Side-chain changes in an antibody Fv against an IraD/Gp25-like protein

The site on this IraD/Gp25-like domain-containing protein from Spirochaetota mixes acidic, basic and nonpolar side chains across helix, strands and loops. A binder has to cover that surface while compensating the charged groups for the water it displaces. Structures and outcomes alike are computed rather than measured, with each effect drawn from a comparison of predicted interfaces.

Target: MRDIRVGENDLVFNYSDFASVEGKDLLVQSLVRRLMTVKGSLFYAPEFGSRLYQFIQAGIDSLVLDSVKAEIIETVESFNSVVPETVKCSVSYQVPDIITAEVSFYFYGLDDLVRLGIVIGREVSAEVL

Starting Fv: VH: QVQLQESGPGLVAPSQSLSITCTVSGFSLTDYAVNWVRQPPGKGLEWLGMIDVFGDTSYNSALKSRLSISKDNSKSQVFLKMNSLHTDDTARYYCAREGRGQLYYWGQGTTLTVSS VL: DIVLTQSPASLSASVGETVTITCRASGNAKNVLAWYQQKQGKSPQLLVYYSNQLADGVPSRFSGSGSGTQYSLKINSLQPDDFGSYYCQHVSRDAWTFGGGTKLEIK

A model of the two together, with the target as the first chain:
């Protein structure tokens, strides 16, 4: 379950309190949870999550890397707080069955570039860089 | 105090190569992408390419075969190289820092003249 | 790649008039559209980002609007300092595009 609500308005990102470092941190944590959650696993929010679990222990294949990149970008851009078209993503294999990625983007109303690291191994994990 | 400053050769003969350096201060190249833009005399702005925080590059498709962008994060420098120069490459060349899908901080530019 | 078609290419107007410059995108620009002012001999300066947000220090007589494929920059009550060139700009993830420019001359 998400800890914050993301508004549909360009300027809304949990505004009851906002323009703070803590507001940004909550948006980032919500996005991190969305990346790690299996899409469809929450009955009350079946569209929440990502399909990154499909690439767990995938063998070396350039089409897999392209598919992982597309899924990360789609998931990040699904947040109304994310500025469309500013999402950049780099994906590679670390070892035969572990995929690592780094994604960067901006939120509306915030100046700082956000960077996340993603590891797809025996599970999907994500963290702020 | 974000600053960008371009330095280049000024005058180059046709068919040779251009190398321009953008030296930045007030920010880290691991935190912000840098774009290259040129402007021929009396003409509009033309995007050339960019290098992102990961070191991945993107280029103007019409110029891609002649362009190379690289950087040295530790020296705070971004490099533009262009091969096989033509007189049509005469322009003012800018580097600019990306932010929020736009270019807020620009260098003052350096002029390249391609002439025999 | 998205192509930006900017109009008019040139424009003359008097101090105190209101002018509008348009920028048409060949596909949905998703409001990721910026406007720049360039005075002769100077680097471009950001006026508007995200279609309608004024950059810091830009006078409120400048305003941006639009969505989808149609965008506009409006300058109310032209001042002598407003003449110069104006460019719209969009970024897709892998490509940046500028409009062809509008030269604004004050009569």
């Amino acid at each position: 379950m998400r800890d914050i609500r993301v508004g549909e308005n360009d300027l809304v990102f949990n505004y009851s309190d906002f323009a703070s470092v803590e507001g940004k941190d909550l948006l980032v944590q919500s996005l991190v949870r969305r990346l790690m959650t299996v899409k469809g696993s929450l009955f009350y929010a079946p569209e929440f999550g990502s399909r990154l679990y499909q690439f767990i222990q995938a063998g070396i294949d350039s089409l897999v890397l392209d598919s992982v990149k597309a899924e990360i970008i789609e998931t990040v851009e699904s947040f109304n707080s994310v500025v469309p078209e500013t999402v950049k993503c780099s994906v590679s294999y670390q070892v035969p069955d572990i995929i690592t990625a780094e994604v960067s983007f901006y939120f509306y109303g915030l100046d700082d570039l956000v960077r996340l690291g993603i590891v797809i191994g025996r599970e999907v994990s994500a963290e702020v860089l | 105090q974000v600053q960008l400053q371009e330095s280049g050769p000024g005058l180059v003969a046709p068919s040779q190569s251009l190398s321009i350096t953008c030296t930045v201060s007030g920010f880290s190249l691991t935190d912000y992408a840098v774009n290259w833009v040129r402007q021929p005399p009396g003409k509009g702005l033309e995007w050339l390419g960019m290098i992102d925080v990961f070191g991945d590059t993107s280029y103007n498709s019409a110029l891609k075969s002649r362009l190379s962008i690289s950087k040295d994060n530790s020296k705070s420098q971004v490099f533009l190289k262009m091969n096989s120069l033509h007189t049509d490459d005469t322009a003012r060349y800018y580097c600019a820092r990306e932010g929020r899908g736009q270019l807020y901080y620009w260098g003052q530019g350096t002029t390249l003249t391609v002439s025999s | 790649d998205i192509v930006l078609t900017q109009s008019p290419a040139s424009l003359s107007a008097s101090v105190g008039e209101t002018v509008t410059i348009t920028c048409r995108a060949s596909g949905n620009a998703k409001n990721v559209l910026a406007w720049y002012q360039q005075k002769q001999g100077k680097s471009p300066q950001l006026l508007v980002y995200y279609s309608n947000q004024l950059a810091d220090g830009v006078p409120s007589r400048f305003s941006g609007s639009g969505s989808g494929t149609q965008y506009s920059l409006k300058i109310n009550s032209l001042q002598p300092d407003d003449f110069g060139s104006y460019y719209c700009q969009h970024v897709s993830r892998d490509a940046w595009t500028f409009g062809g420019g509008t030269k604004l001359e004050i009569k």

Numbering runs sequentially along each chain. Binder residues are marked heavy or light; unmarked residues are the target's.

The first mutant is heavy p.Phe54Tyr + heavy p.Asp56Arg + light p.Tyr50Gln. Heavy Phe54 lies across Lys88, Cys89, Ser90, Glu102 and Val103, heavy Asp56 grazes Ser90, and light Tyr50 rests against Val83 and Tyr108. The result is a large predicted loss, so the starting Fv remains the incumbent. No reliable pose emerges. Making both aromatic contacts more polar may be costly, but the mutations cannot be separated.

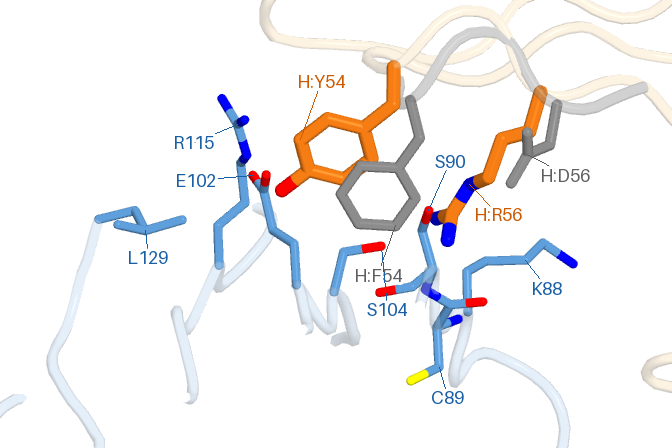
Heavy p.Phe54Tyr + heavy p.Asp56Arg near Lys88, Ser90 and Glu102, with old side chains gray, new ones orange and target residues blue. Dashes in these pictures mark polar contacts in a single prediction; the text counts only contacts that most of the models share.

Next comes heavy p.Asp52Trp + heavy p.Asp56Gly + light p.Arg93Tyr. The aspartates just reach Lys88 and Ser90, respectively. Light Arg93 leans on Ile73, forms a salt bridge with Glu77 and makes backbone hydrogen bonds with Glu85 and Lys88. This combination is predicted to weaken binding greatly and is dropped. Its placement is too uncertain to read contacts, though a tryptophan might crowd Lys88.

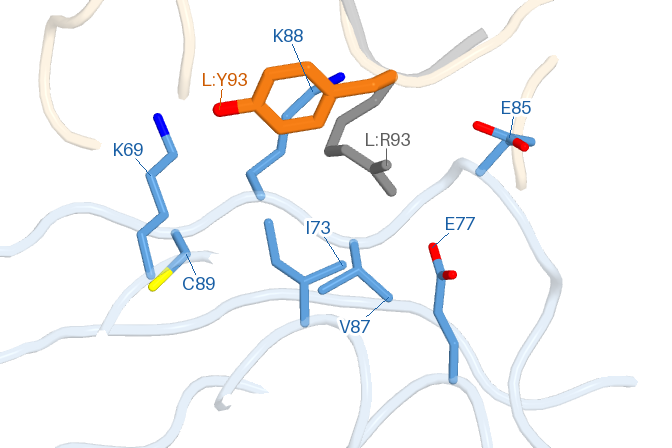
Light p.Arg93Tyr beside Ile73, Glu77, Glu85 and Lys88.

Heavy p.Ala33Asp + light p.Ser92His + light p.Arg93Tyr replaces the same arginine in different company. Heavy Ala33 has no stable contact, and light Ser92 only brushes Glu85. A predicted gain makes this the incumbent. Heavy Asp33 forms a salt bridge with Lys88, and light His92 packs against and hydrogen-bonds to Glu85. Light Tyr93 covers Ile73, Glu77 and Glu85, hydrogen-bonding to Glu77 and, backbone to backbone, to Glu85. Charge pairing and broader packing probably help, although no single mutation can claim the credit.

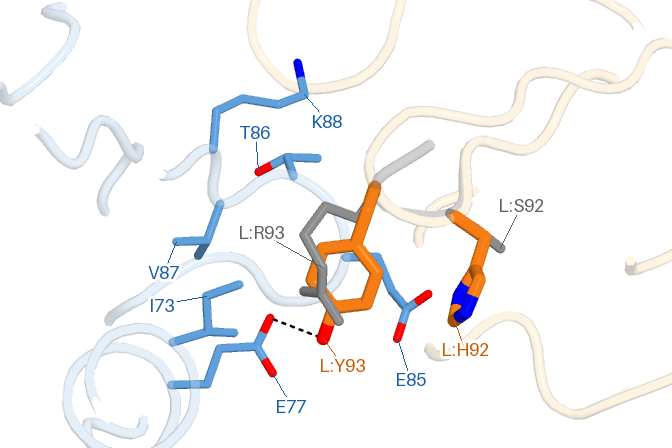
Light p.Arg93Tyr + light p.Ser92His with Ile73, Glu77 and Glu85.

Heavy p.Phe54Leu + heavy p.Glu98Phe + heavy p.Arg100Trp alters the ring on the target's strands, the glutamate paired with Lys88, and the arginine that lies on Tyr106 and pairs with Asp111. The predicted loss is large, and the incumbent stays. There is no dependable pose; trading salt bridges for bulky neutral rings plausibly leaves target charges uncompensated.

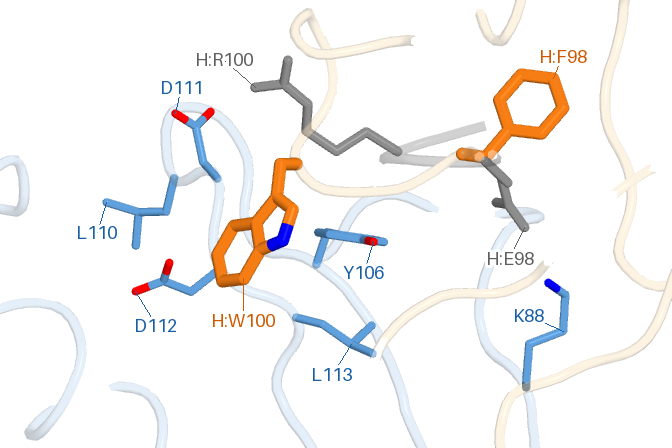
Heavy p.Arg100Trp + heavy p.Glu98Phe near Lys88, Tyr106 and Asp111.

Heavy p.Gly101Asn adds a side chain where glycine skims Thr86. Binding is predicted to weaken sharply, and the glycine is kept. The complex cannot be modelled with confidence. This position may lack room for a side chain, or the loop may need backbone angles that glycine adopts most easily.

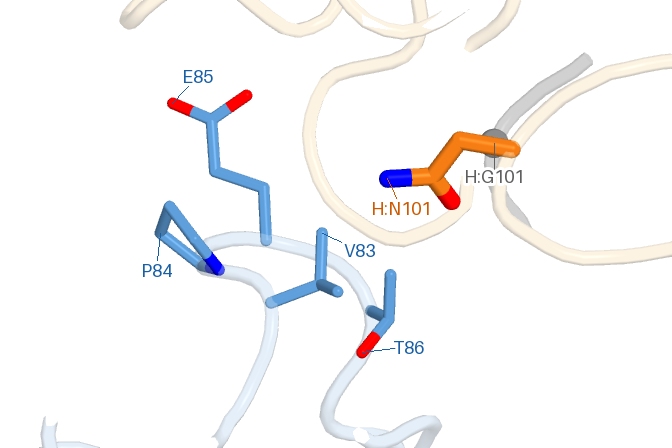
Heavy p.Gly101Asn beside Val83, Pro84, Glu85 and Thr86.

Light p.Lys30Arg + light p.His92Ser + light p.Tyr93Arg restores two starting residues at the Ile73, Glu77 and Glu85 patch, and replaces a lysine that rests on Pro84 and pairs with Glu85. A large predicted loss leaves the incumbent in place. Light Arg30 pairs with Glu85 and light Arg93 with Glu77, but light Ser92 hardly reaches Glu85, and heavy Thr30 loses its backbone hydrogen bond with Arg115. Salt bridges apparently cannot substitute for close packing around Glu85.

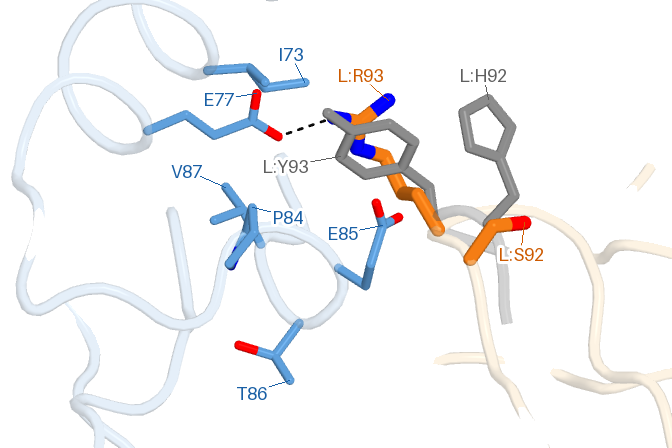
Light p.Tyr93Arg + light p.His92Ser with Ile73, Glu77 and Glu85.

Light p.His92Tyr changes only the histidine that packs against and hydrogen-bonds to Glu85. It is predicted to weaken binding, so histidine stays. Tyrosine keeps the packing without the hydrogen bond, and light Val32 loses contact with Glu85. The smaller imidazole probably places its donor where the longer phenol cannot.

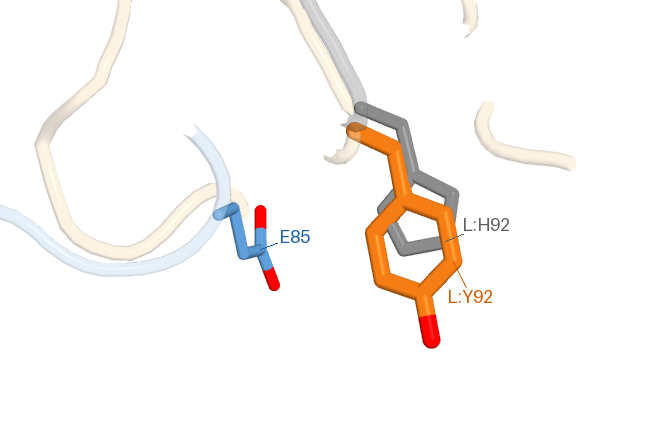
Light p.His92Tyr next to Glu85.

Light p.Val91Leu lengthens a side chain that scarcely reaches Glu85 and Thr86. This brings a predicted gain and is carried forward. Leucine settles against Thr86. Elsewhere, heavy Met50 meets Lys88, heavy Val53 meets Leu113 and heavy Asp56 hydrogen-bonds to Ser90, while heavy Phe54 leaves Lys88, Cys89 and Ser90. The extra carbon seems to fill a gap and adjust how the heavy chain sits.

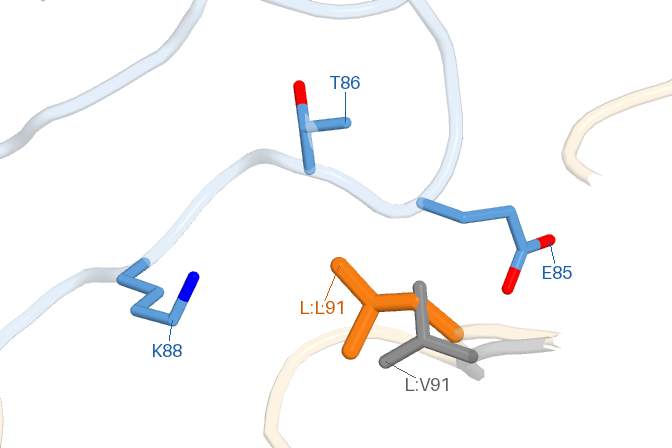
Light p.Val91Leu with Glu85, Thr86 and Lys88.

The next mutant is heavy p.Asp52Gly + heavy p.Phe54Asn + light p.Lys30Phe. Heavy Asp52 grazes Lys88, heavy Phe54 now covers Glu102, Val103, Ser104 and Arg115, and light Lys30 pairs with Glu85. The set is discarded after a large predicted loss. No trustworthy pose results, but removing both an aromatic surface and a salt bridge is a likely cause.

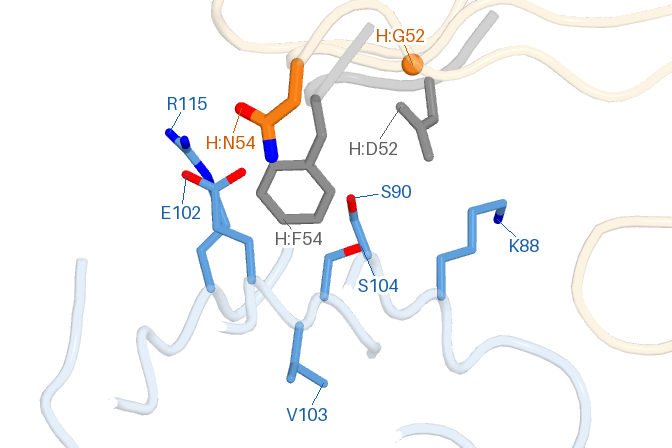
Heavy p.Phe54Asn + heavy p.Asp52Gly near Lys88, Glu102 and Arg115.

In heavy p.Asp31His + heavy p.Arg100Phe + light p.Leu91Ile, the outgoing aspartate brushes Leu113 and Arg115, the arginine holds Tyr106 and Asp111, and the leucine sits on Thr86. Predicted binding weakens greatly, and the incumbent stands. In a shifted pose, heavy His31 remains marginal, heavy Phe100 lies on Gly109, Leu110 and Asp111, and light Ile91 no longer reaches Thr86. The lost salt bridge to Asp111 and isoleucine's branching nearer the backbone may both contribute.

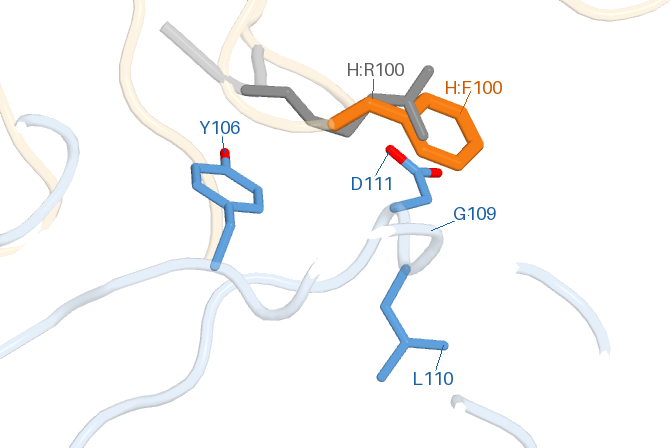
Heavy p.Arg100Phe with Tyr106, Gly109, Leu110 and Asp111.

Heavy p.Asp31Tyr revisits that faint contact with Leu113 and Arg115 on its own. Predicted binding is essentially unchanged, and aspartate is retained. The tyrosine does lie against Arg115, but this contact may be too exposed to add much.

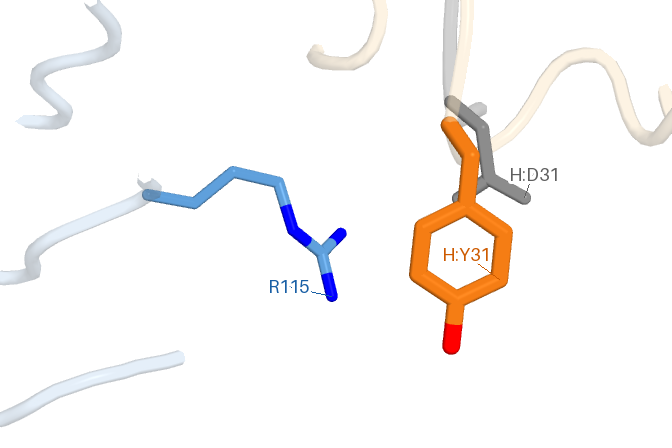
Heavy p.Asp31Tyr beside Arg115.

Heavy p.Tyr104Asp + light p.Ala95Thr changes a residue in each chain's third binding loop, neither in steady contact with the target. The pair is predicted to strengthen binding and becomes the incumbent. The new residues make no steady contact either, so the contacts do not explain the result.

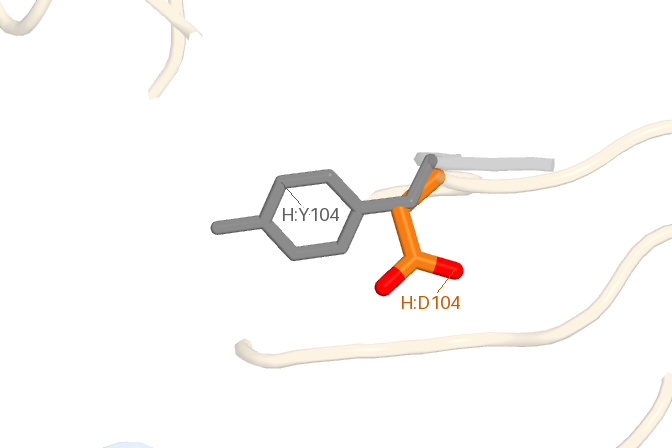
Heavy p.Tyr104Asp, with no target residue close enough to draw.

Heavy p.Thr30Trp + heavy p.Phe54Tyr + light p.Tyr50Trp enlarges each side chain. The threonine has its backbone hydrogen bond with Arg115, the phenylalanine touches Glu102, Val103, Arg115 and Leu129, and the tyrosine covers Val83 and Tyr108. A large predicted loss follows, and none is kept. Light Trp50 adds Tyr106, but heavy Trp30 holds no contact and heavy Tyr54 slides toward Cys89 and Ser90. Heavy Met50, heavy Val53 and heavy Asp56 lose their contacts with Lys88, Leu113 and Ser90, suggesting that the added bulk unseats the heavy chain.

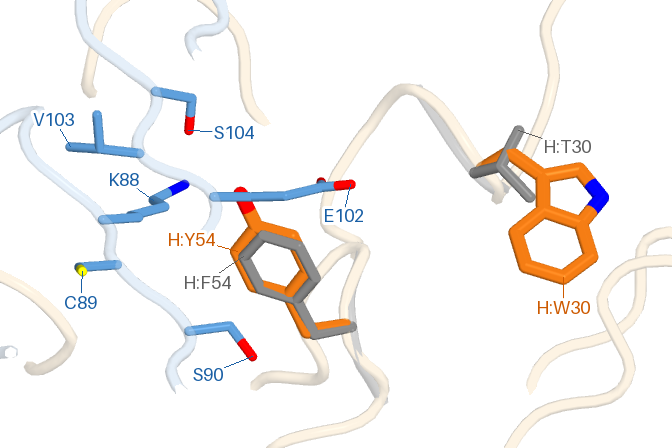
Heavy p.Phe54Tyr + heavy p.Thr30Trp with Cys89, Ser90 and Glu102.

Heavy p.Met50Ile + heavy p.Val53Ile + light p.Leu91Arg replaces the methionine on Lys88, the valine on Leu113 and Arg115, and the leucine on Thr86. The mutant shows a predicted loss and is set aside. Heavy Ile50 loses Lys88, heavy Ile53 keeps only Arg115, and heavy Asp56 releases Ser90. Light Arg91 still touches Thr86 but brings positive charge close to Lys88. Repulsion and thinner packing are both plausible causes.

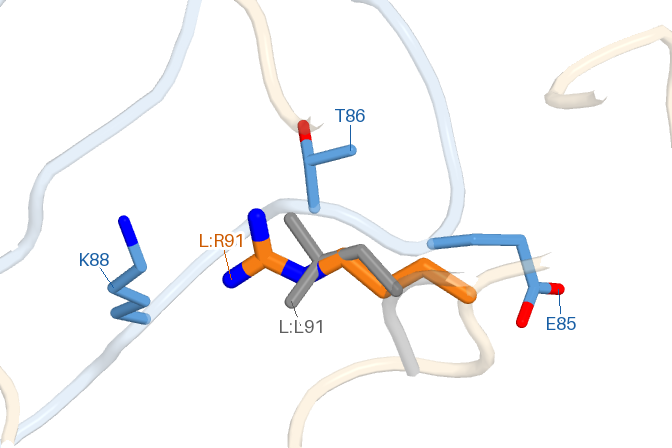
Light p.Leu91Arg near Glu85, Thr86 and Lys88.

In heavy p.Asp52Leu + heavy p.Gln102Ala + light p.Trp96Met, the aspartate just reaches Lys88 and the other old residues have no stable contact. Binding is predicted to strengthen, and all three are carried forward. Heavy Leu52 and light Leu91 now press against Lys88, while heavy Ala102 and light Met96 remain without steady contacts. Heavy Asp56 also no longer sits near the like-charged Glu102. Leucine may suit the lysine's hydrocarbon stem, since heavy Asp33 and heavy Glu98 already meet its charge, though its effect is not isolated.

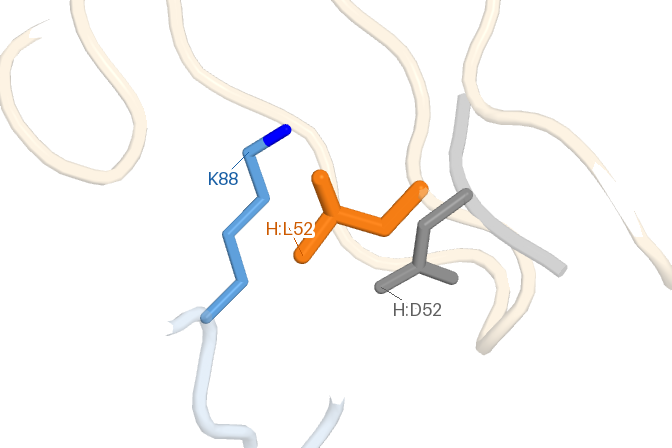
Heavy p.Asp52Leu beside Lys88.

Heavy p.Arg100Gly removes the side chain that lies on Tyr106 and forms a salt bridge with Asp111. The outcome is a predicted loss, so arginine stays. Glycine only skims Tyr106 and leaves Asp111 unpaired. Light His90 trades packing on Glu85 for a hydrogen bond, and light Val32 loses that residue. Arginine probably supplies both reach and charge, consistent with the predicted losses of the mutants carrying tryptophan or phenylalanine here.

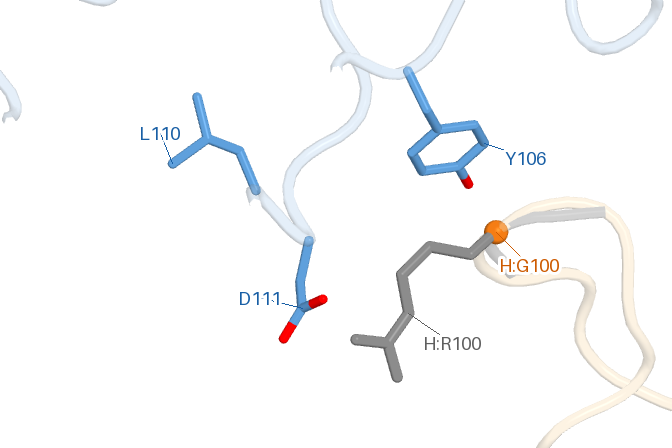
Heavy p.Arg100Gly with Tyr106, Leu110 and Asp111.

The best design is the last incumbent, a large predicted gain over the start with a confidently modelled interface. It carries p.Ala33Asp + p.Asp52Leu + p.Gln102Ala + p.Tyr104Asp in the heavy chain and p.Val91Leu + p.Ser92His + p.Arg93Tyr + p.Ala95Thr + p.Trp96Met in the light chain.

Final Fv: VH: QVQLQESGPGLVAPSQSLSITCTVSGFSLTDYDVNWVRQPPGKGLEWLGMILVFGDTSYNSALKSRLSISKDNSKSQVFLKMNSLHTDDTARYYCAREGRGALDYWGQGTTLTVSS VL: DIVLTQSPASLSASVGETVTITCRASGNAKNVLAWYQQKQGKSPQLLVYYSNQLADGVPSRFSGSGSGTQYSLKINSLQPDDFGSYYCQHLHYDTMTFGGGTKLEIK

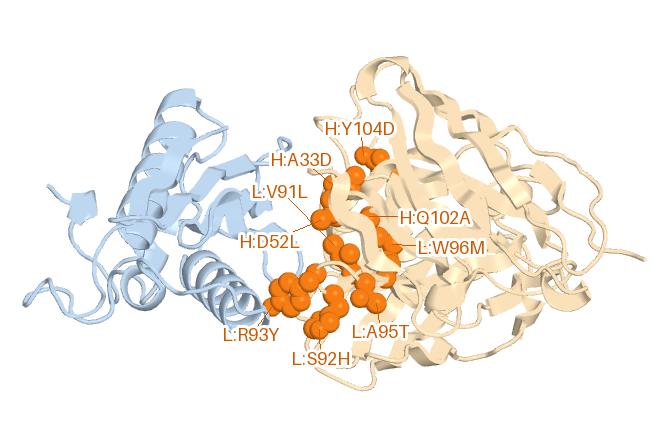
The whole final complex, with the target pale blue, the binder pale orange and side chains that differ from the start as orange spheres.

The predictions favor giving the target's charged residues both a polar partner and close packing. For Lys88, that means acids at heavy 33 and heavy 98, with methionine at heavy 50 and leucines at heavy 52 and light 91. Glu85 suits light Lys30 and the hydrogen-bonding ring of light His92, while light Tyr93 spans Ile73 and Glu77. Tyr106 and Asp111 call for a long cation like heavy Arg100. Heavy Phe54 and light Tyr50 supply aromatic packing, although they were changed only in combinations. The predictions argue against a side chain like asparagine at heavy 101 and, less directly, against positive charge near Lys88, neutral rings in place of salt bridges, and enlarging several established contacts at once.